# Substitutions in a nanobody against an actinomycete ATPase

The target is an ATPase from Actinomycetes, possibly a single domain of it: MVDVVTRITIDRPIAEVAAYARDPATATEWYRNIASSRQLTPDPLRVGSKIAFVANFLGRHLEYVYEVVEMVDDRRFVMRTSDGPFAMETTYEWEALGGSSTRMSLRNRGTPTGFSKLVAPLMSPAMRRANRTDLRTLKARLET

The starting nanobody, numbered sequentially rather than by an antibody scheme: EVQLVESGGGLVQAGGSLRLSCVASGIIVEDYEMAWYRQPPGNERDWVATILGKHTVYADSVKGRFTVSRDNAKNTLYLQMNSLEPEDTATYYCWDRDNSIWGQGTLVTVSS

Co-folded model of the target and the binder:
């Protein structure tokens, strides 16, 4: 069971940050460990949309489908495993800090399975580290 | 050249079942994102289902009634349609998303 929350401040308006962060087409631009992201349901992105991811994490090649289960304006976006080797939930939250800055929170929680007992205690620290790196990349791309 | 040929359409009574086939050439269906769409008379094409690798996803209107599968040895995509309703009447198309290629379509008519 993991429950990791990471936050960052991005000097861009909330609408710009939320649109970039939740867009499956941009996921490989800022997530280091995601090799591909493809929306399997038709555009536009909405609650019920399903997105196929291919990722490499802690030595594992992972293929899974997330379903969008919440999408509340530019404030909250929740995806949950619909098909794959693990039960995970990813939550993005955005809060405007004035007209030109945004706080973004990235939460990953769930029960990643298929990892060895040797790897299990490294899961939360590794995920936290990866999320910090990914959020820094997202910030850098948006602020250029 | 990529070609997709649908077959298996016809007239069926409400509550009945039908299996559509989409035979592909020029691609290996196992490796490509493939989908079924349908076009009801006088309407636009509506998404029905997508298959990518082992993952299948369905429109809410057909979930639980329709199943996508494939036979890799025959390079063929299937759509099993059960509990058919008159609202399922449409021309059904298979679609190769990666090459943007459509089949010619096969007509399904569900009578009440």
């Amino acid at each position: 069971m993991v429950d990791v929350v990471t936050r960052i401040t991005i000097d861009r308006p909330i609408a710009e940050v939320a649109a970039y962060a939740r867009d499956p087409a941009t996921a490989t631009e800022w997530y280091r460990n995601i090799a591909s992201s493809r929306q399997l349901t038709p555009d536009p992105l909405r609650v019920g949309s399903k997105i196929a991811f291919v990722a490499n994490f802690l030595g594992r090649h992972l293929e899974y489908v997330y379903e969008v289960v919440e999408m509340v304006d530019d404030r909250r976006f929740v995806m949950r495993t619909s098909d794959g080797p693990f039960a995970m939930e990813t939550t993005y939250e955005w809060e405007a800090l004035g007209g030109s800055s945004t706080r973004m929170s990235l939460r990953n929680r769930g029960t990643p399975t298929g990892f060895s007992k040797l790897v299990a205690p490294l899961m939360s620290p590794a995920m936290r580290r990866a999320n910090r790196t990914d959020l820094r990349t997202l910030k850098a791309r948006l602020e250029t | 050249e990529v070609q997709l040929v649908e077959s298996g359409g016809g007239l069926v009574q409400a509550g009945g079942s039908l299996r559509l086939s989409c035979v592909a050439s020029g691609i290996i269906v196992e490796d490509y994102e493939m989908a079924w769409y349908r076009q009801p008379p006088g309407n636009e094409r509506d998404w029905v289902a997508t298959i990518l690798g082992k993952h299948t996803v369905y429109a809410d209107s057909v979930k639980g009634r329709f199943t996508v599968s494939r036979d890799n040895a025959k390079n063929t995509l299937y759509l099993q349609m059960n509990s058919l309703e008159p609202e399922d009447t449409a021309t059904y198309y298979c679609w190769d998303r990666d090459n943007s290629i459509w089949g010619q379509g096969t007509l399904v008519t569900v009578s009440s």

Every structure and every change in binding here is computed, not measured.

## Asp98 to Glu

The binder's Asp98, in CDR3, forms a salt bridge with the target's Arg38. Is the Glu variant a stronger binder?

No, it is predicted to be weaker, and it has no reliable pose. Glu keeps the charge but is one carbon longer, so the salt bridge probably depends on reach too. The starting sequence remains the working design.

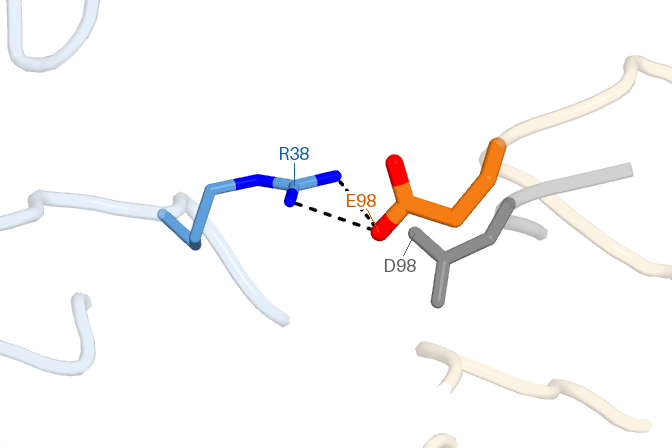
Asp98 to Glu beside Arg38, with the old side chain gray, the new one orange and the target blue. Each close-up shows one of several predicted models, with close polar atoms joined by dashes; the discussion ignores those that don't recur across predictions.

## Thr50 to Ala

In CDR2, Thr50 rests against the target's Leu40 and hydrogen bonds to its backbone. Is Ala harmful or helpful here?

Very harmful, the prediction says, so Thr stays. The variant's placement is uncertain, but Ala has no hydroxyl and less bulk, and likely gives up both the bond and the snug fit.

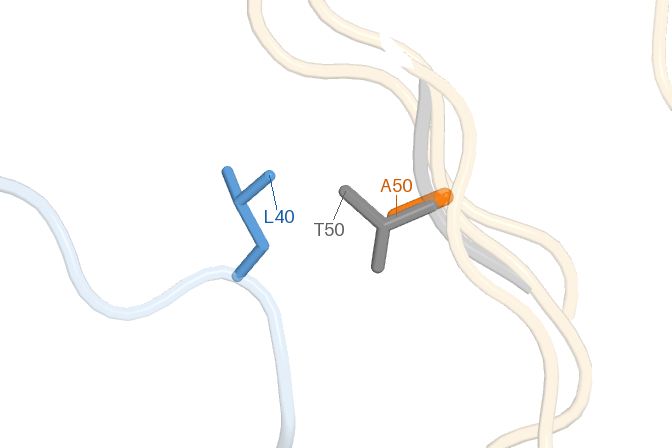
Thr50 to Ala near the target's Leu40, laid onto the earlier design's pose.

## Glu33 to Asp

Glu33, in CDR1, also makes a salt bridge with the target's Arg38. Does Asp raise, lower or preserve binding?

It roughly preserves predicted binding. The shorter acid still pairs with Arg38, which suggests some slack in length here. With nothing gained, the working design keeps Glu.

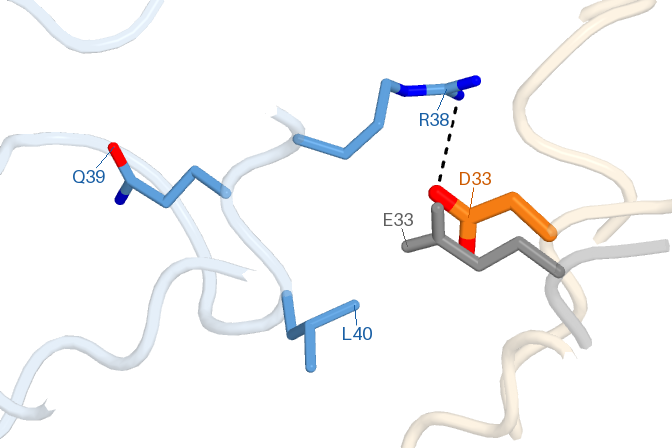
Glu33 to Asp with the target's Arg38, Gln39 and Leu40.

## His55 to Thr

His55, in CDR2, lies against the target's Tyr64 and Val65 and hydrogen bonds to its Asp83. Is binding enhanced by the Thr variant?

No, predicted binding is diminished, and His stays. No clear pose emerges. Thr is probably too small to cover the surface that the flat ring does.

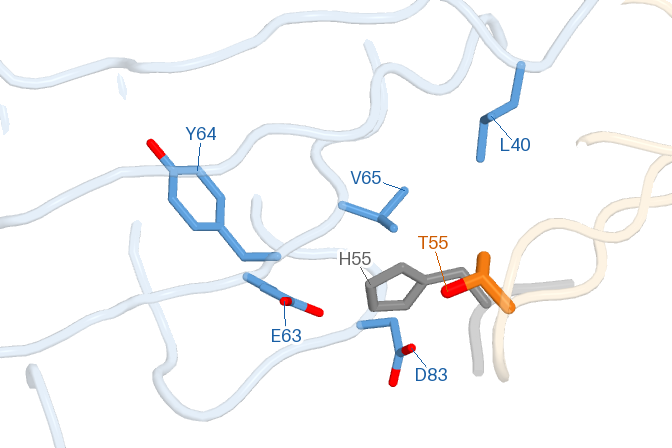
His55 to Thr near the target's Tyr64, Val65 and Asp83.

## Val57 to Tyr

Val57, also in CDR2, nestles against the target's Leu40 and Lys50. Val57 to Tyr: keep or toss?

Toss; predicted binding worsens sharply. The complex cannot be modelled with confidence. A plausible reason is that a large ring crowds a space that suits compact Val.

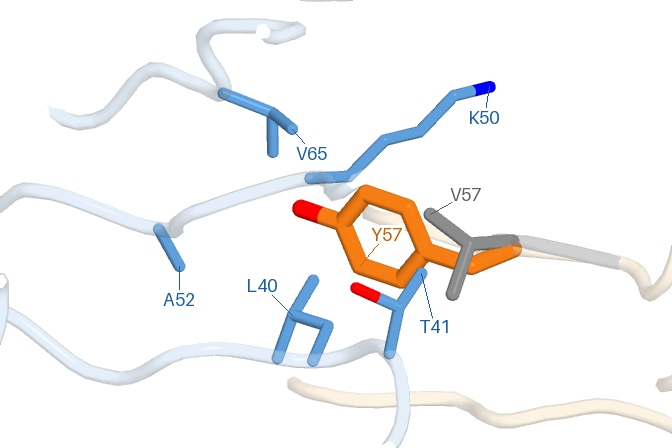
Val57 to Tyr near the target's Leu40 and Lys50, laid onto the earlier design's pose.

## Glu33 to Ile and Thr50 to Phe

This variant replaces both Glu33, a partner of the target's Arg38, and Thr50, which holds its Leu40. Does binding rise?

No, it is predicted to fall steeply, with no dependable pose, and neither substitution is kept. Ile removes a charge, while Phe trades a hydroxyl for a bulky ring. The earlier Ala result makes position 50 a suspect, but the effects cannot be separated.

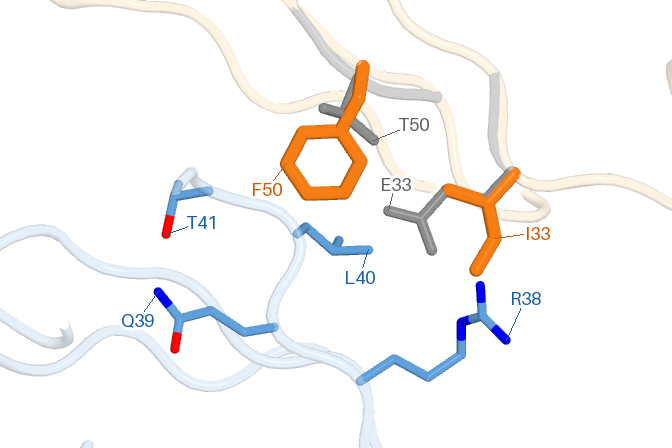
Glu33 to Ile and Thr50 to Phe near the target's Arg38 and Leu40, laid onto the earlier design's pose.

## Asp98 to Trp

Here Trp replaces Asp98, the CDR3 acid paired with the target's Arg38. Does that make a stronger binder?

No, a far weaker one in the prediction, so Asp stays. The pose is unresolved. Trp can stack on arginine in principle, but here that seems no replacement for a small, well-placed negative charge.

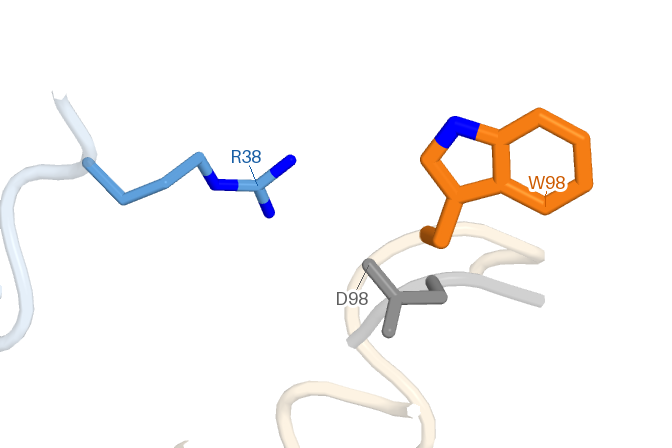
Asp98 to Trp beside the target's Arg38.

## Glu33 to Thr and Leu52 to Tyr

Glu33 pairs with the target's Arg38, while Leu52, in CDR2, leans on its Leu40. Is switching them to Thr and Tyr harmful or helpful?

Helpful, apparently: predicted binding improves, and this becomes the working design. Thr33 only grazes the target's Arg38, Gln39 and Leu40, but Tyr52 hydrogen bonds to Arg38 and presses against both it and Leu40.

Elsewhere, the binder's Arg97 gains a salt bridge with the target's Asp43 and no longer sits near Arg38's like charge, while His55 loses its bond to Asp83. Tyr may be making up for the lost acid, though neither substitution can be credited alone.

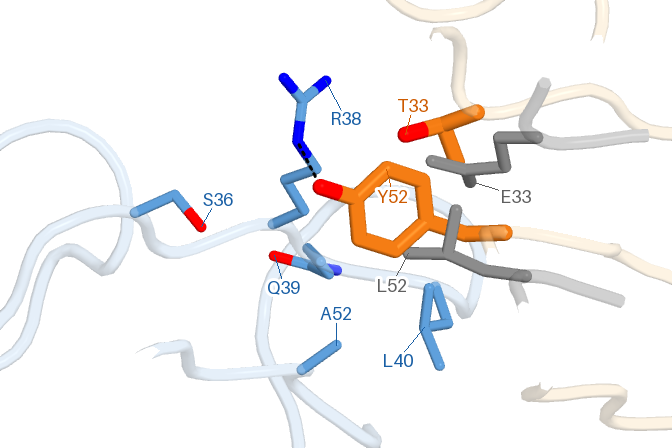
Leu52 to Tyr and Glu33 to Thr with the target's Arg38, Gln39 and Leu40.

## Asp98 to Leu

Asp98 still forms its salt bridge with the target's Arg38. Does Leu raise, lower or preserve binding?

It lowers predicted binding a great deal, leaves the pose in doubt and is dropped. Leu resembles Asp in shape but is uncharged. Taken with the milder loss from Glu, this suggests that charge matters most here, and length next.

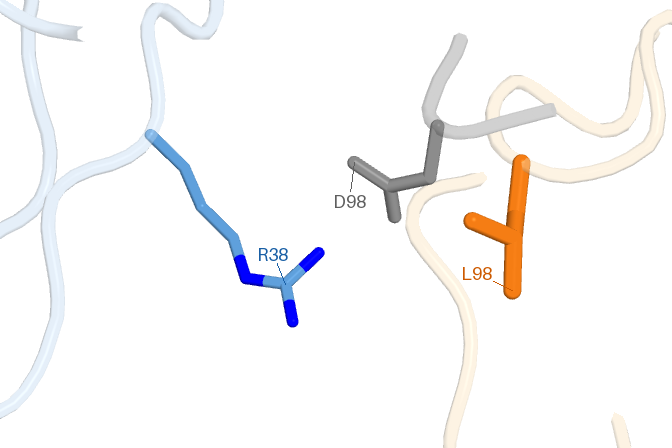
Asp98 to Leu beside the target's Arg38.

## Asp31 to Glu, Thr50 to Ile, Tyr52 to Arg and Lys54 to Arg

The binder's Asp31 and Lys54 just brush the target's Arg38 and Glu63, respectively. Thr50 holds Leu40, and Tyr52 engages both Arg38 and Leu40. Is binding enhanced when all four change?

No, it is predicted to be greatly diminished, and the set is discarded. Without a trustworthy pose, the cause is open. Ile50 lacks the hydroxyl, and Arg52 would bring positive charge toward the target's Arg38; either could hurt.

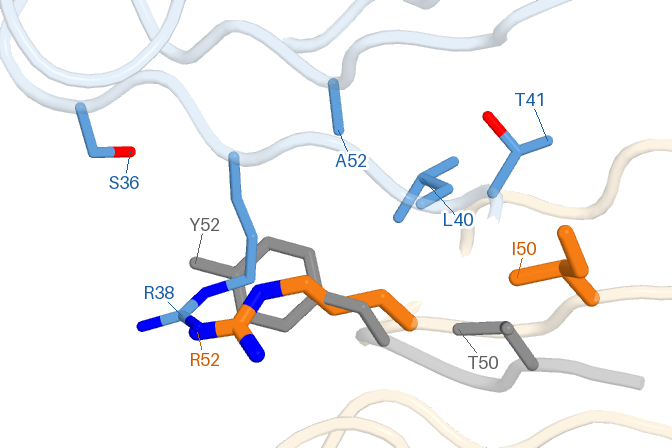
Tyr52 to Arg and Thr50 to Ile near the target's Arg38 and Leu40.

## Tyr52 to Val

Tyr52 covers the target's Arg38 and Leu40 and hydrogen bonds to the arginine. Tyr52 to Val: keep or toss?

Toss; the computed binding is much worse. Val still touches both residues but loses the hydrogen bond. The binder's Asp31 gains a backbone hydrogen bond with Arg38, while Arg97 loses its bond to the backbone of the target's Gln39. Leu served here earlier without a hydroxyl, so Val may simply be too short.

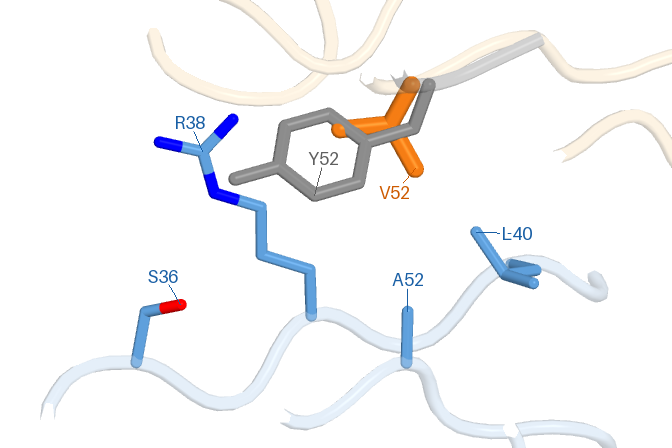
Tyr52 to Val with the target's Arg38 and Leu40.

## Thr50 to Asn

Thr50 meets both the backbone and the side chain of the target's Leu40. Does binding rise with Asn instead?

No, the prediction drops heavily and offers no firm pose, so Thr remains. Asn can donate a hydrogen bond, but it probably cannot match Thr's geometry or its nonpolar contact with Leu40.

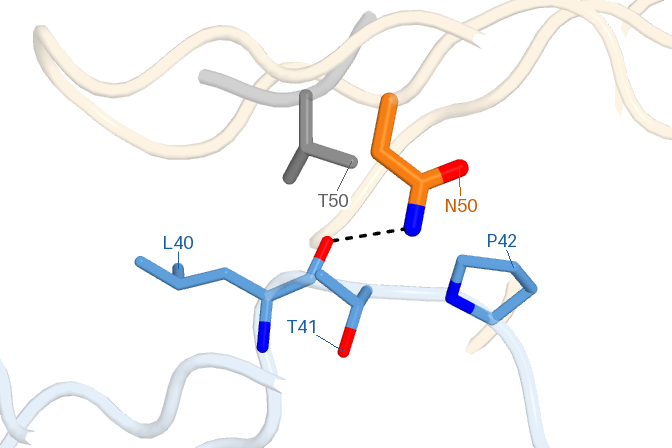
Thr50 to Asn near the target's Leu40, Thr41 and Pro42.

## Thr33 to Gln

Thr33 makes only glancing contact with the target's Arg38, Gln39 and Leu40. Is the Gln variant a stronger binder?

Yes, it is predicted to be stronger, and it becomes the working design. Gln33 hydrogen bonds to Arg38 and to the backbone of Gln39, and lies against Leu40. Its longer reach and its amide, both donor and acceptor, likely explain the gain.

That gain comes despite losses at the binder's Arg97, which gives up its contacts with the target's Gln39 backbone and Asp43 and again sits near Arg38.

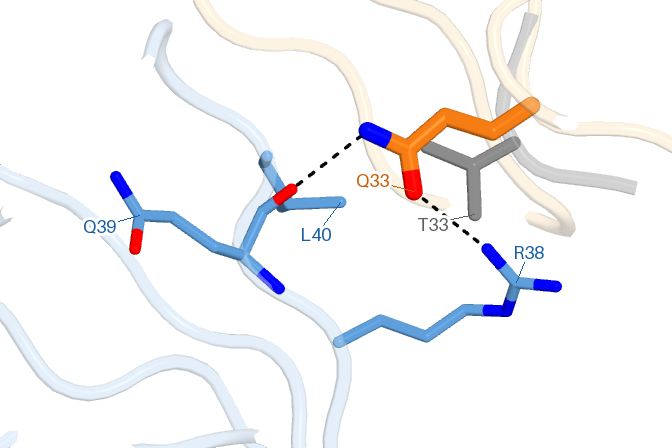
Thr33 to Gln with the target's Arg38, Gln39 and Leu40.

## Asp31 to Leu, Tyr32 to Asn, Tyr52 to Leu and His55 to Phe

In CDR1, Asp31 and Tyr32 have no lasting contact with the target. Tyr52 engages its Arg38 and Leu40, and His55 now rests on its Leu40 and Val65. Are these substitutions harmful or helpful?

Helpful together, by prediction, and all four enter the working design. Leu31 and Asn32 make no consistent contact either. Leu52 still lies against Arg38 and Leu40, without the hydrogen bond, and Phe55 spreads across the target's Glu63, Tyr64, Val65 and Asp83. That broader contact may contribute, but this variant does not isolate it.

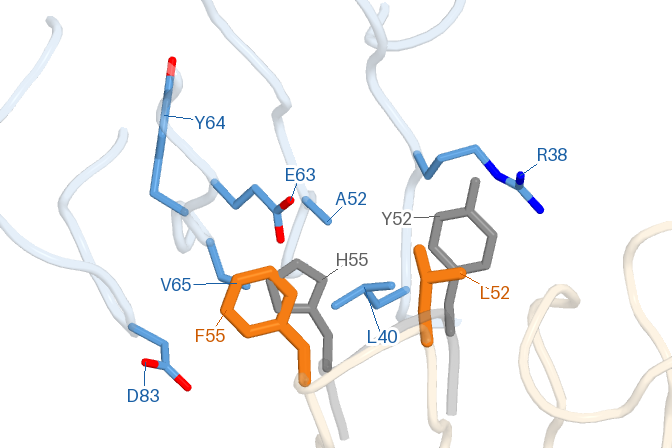
His55 to Phe and Tyr52 to Leu with the target's Arg38, Leu40, Glu63, Tyr64, Val65 and Asp83.

## Phe55 to Leu

Phe55 covers the target's strand from Glu63 to Val65, along with Asp83. Does Leu raise, lower or preserve binding?

It lowers predicted binding, so Phe stays. Leu55 reaches only Val65, and the binder's Val57 loses contact with the target's Lys50. As with Thr earlier, the result suggests that this surface prefers a flat ring.

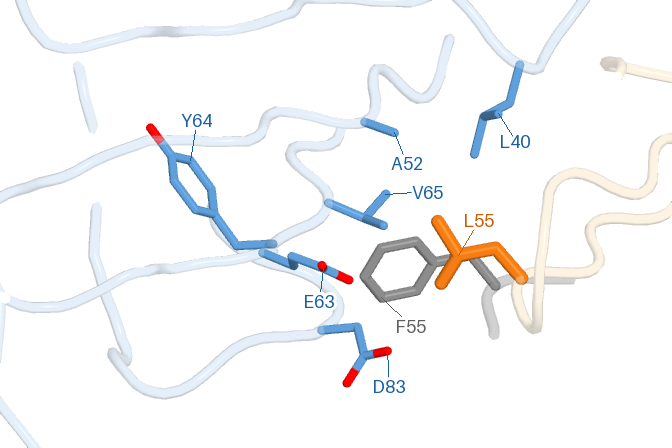
Phe55 to Leu near the target's Glu63, Tyr64, Val65 and Asp83.

## What this target wants from a binder

The best design carries Leu31, Asn32, Gln33 and Phe55, with position 52 back at its original Leu. It has a confidently modelled interface and is predicted to bind far better than the start.

Its sequence: EVQLVESGGGLVQAGGSLRLSCVASGIIVELNQMAWYRQPPGNERDWVATILGKFTVYADSVKGRFTVSRDNAKNTLYLQMNSLEPEDTATYYCWDRDNSIWGQGTLVTVSS

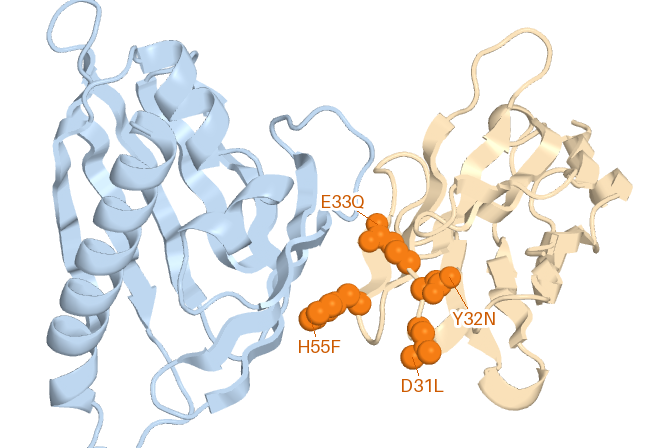
The final complex, with the target pale blue, the binder pale orange and side chains that differ from the start as orange spheres.

The predictions favor a binder built around the target's Arg38 and Leu40. For Arg38, they prefer a short acid at binder position 98, backed by Gln33, which also bonds to the Gln39 backbone. Around Leu40, they favor Thr50 for its hydroxyl and compact shape, Leu or Tyr at 52, and a small nonpolar Val57.

An aromatic ring at 55, Phe in the best design, suits the target's Glu63 to Val65 and Asp83. The framework's Trp47 rests on the target's Thr41 and Pro42, though it is never varied.

The predictions argue against lengthening or neutralizing Asp98, replacing Thr50, shrinking position 52 to Val, putting a bulky ring at 57, or removing the ring at 55.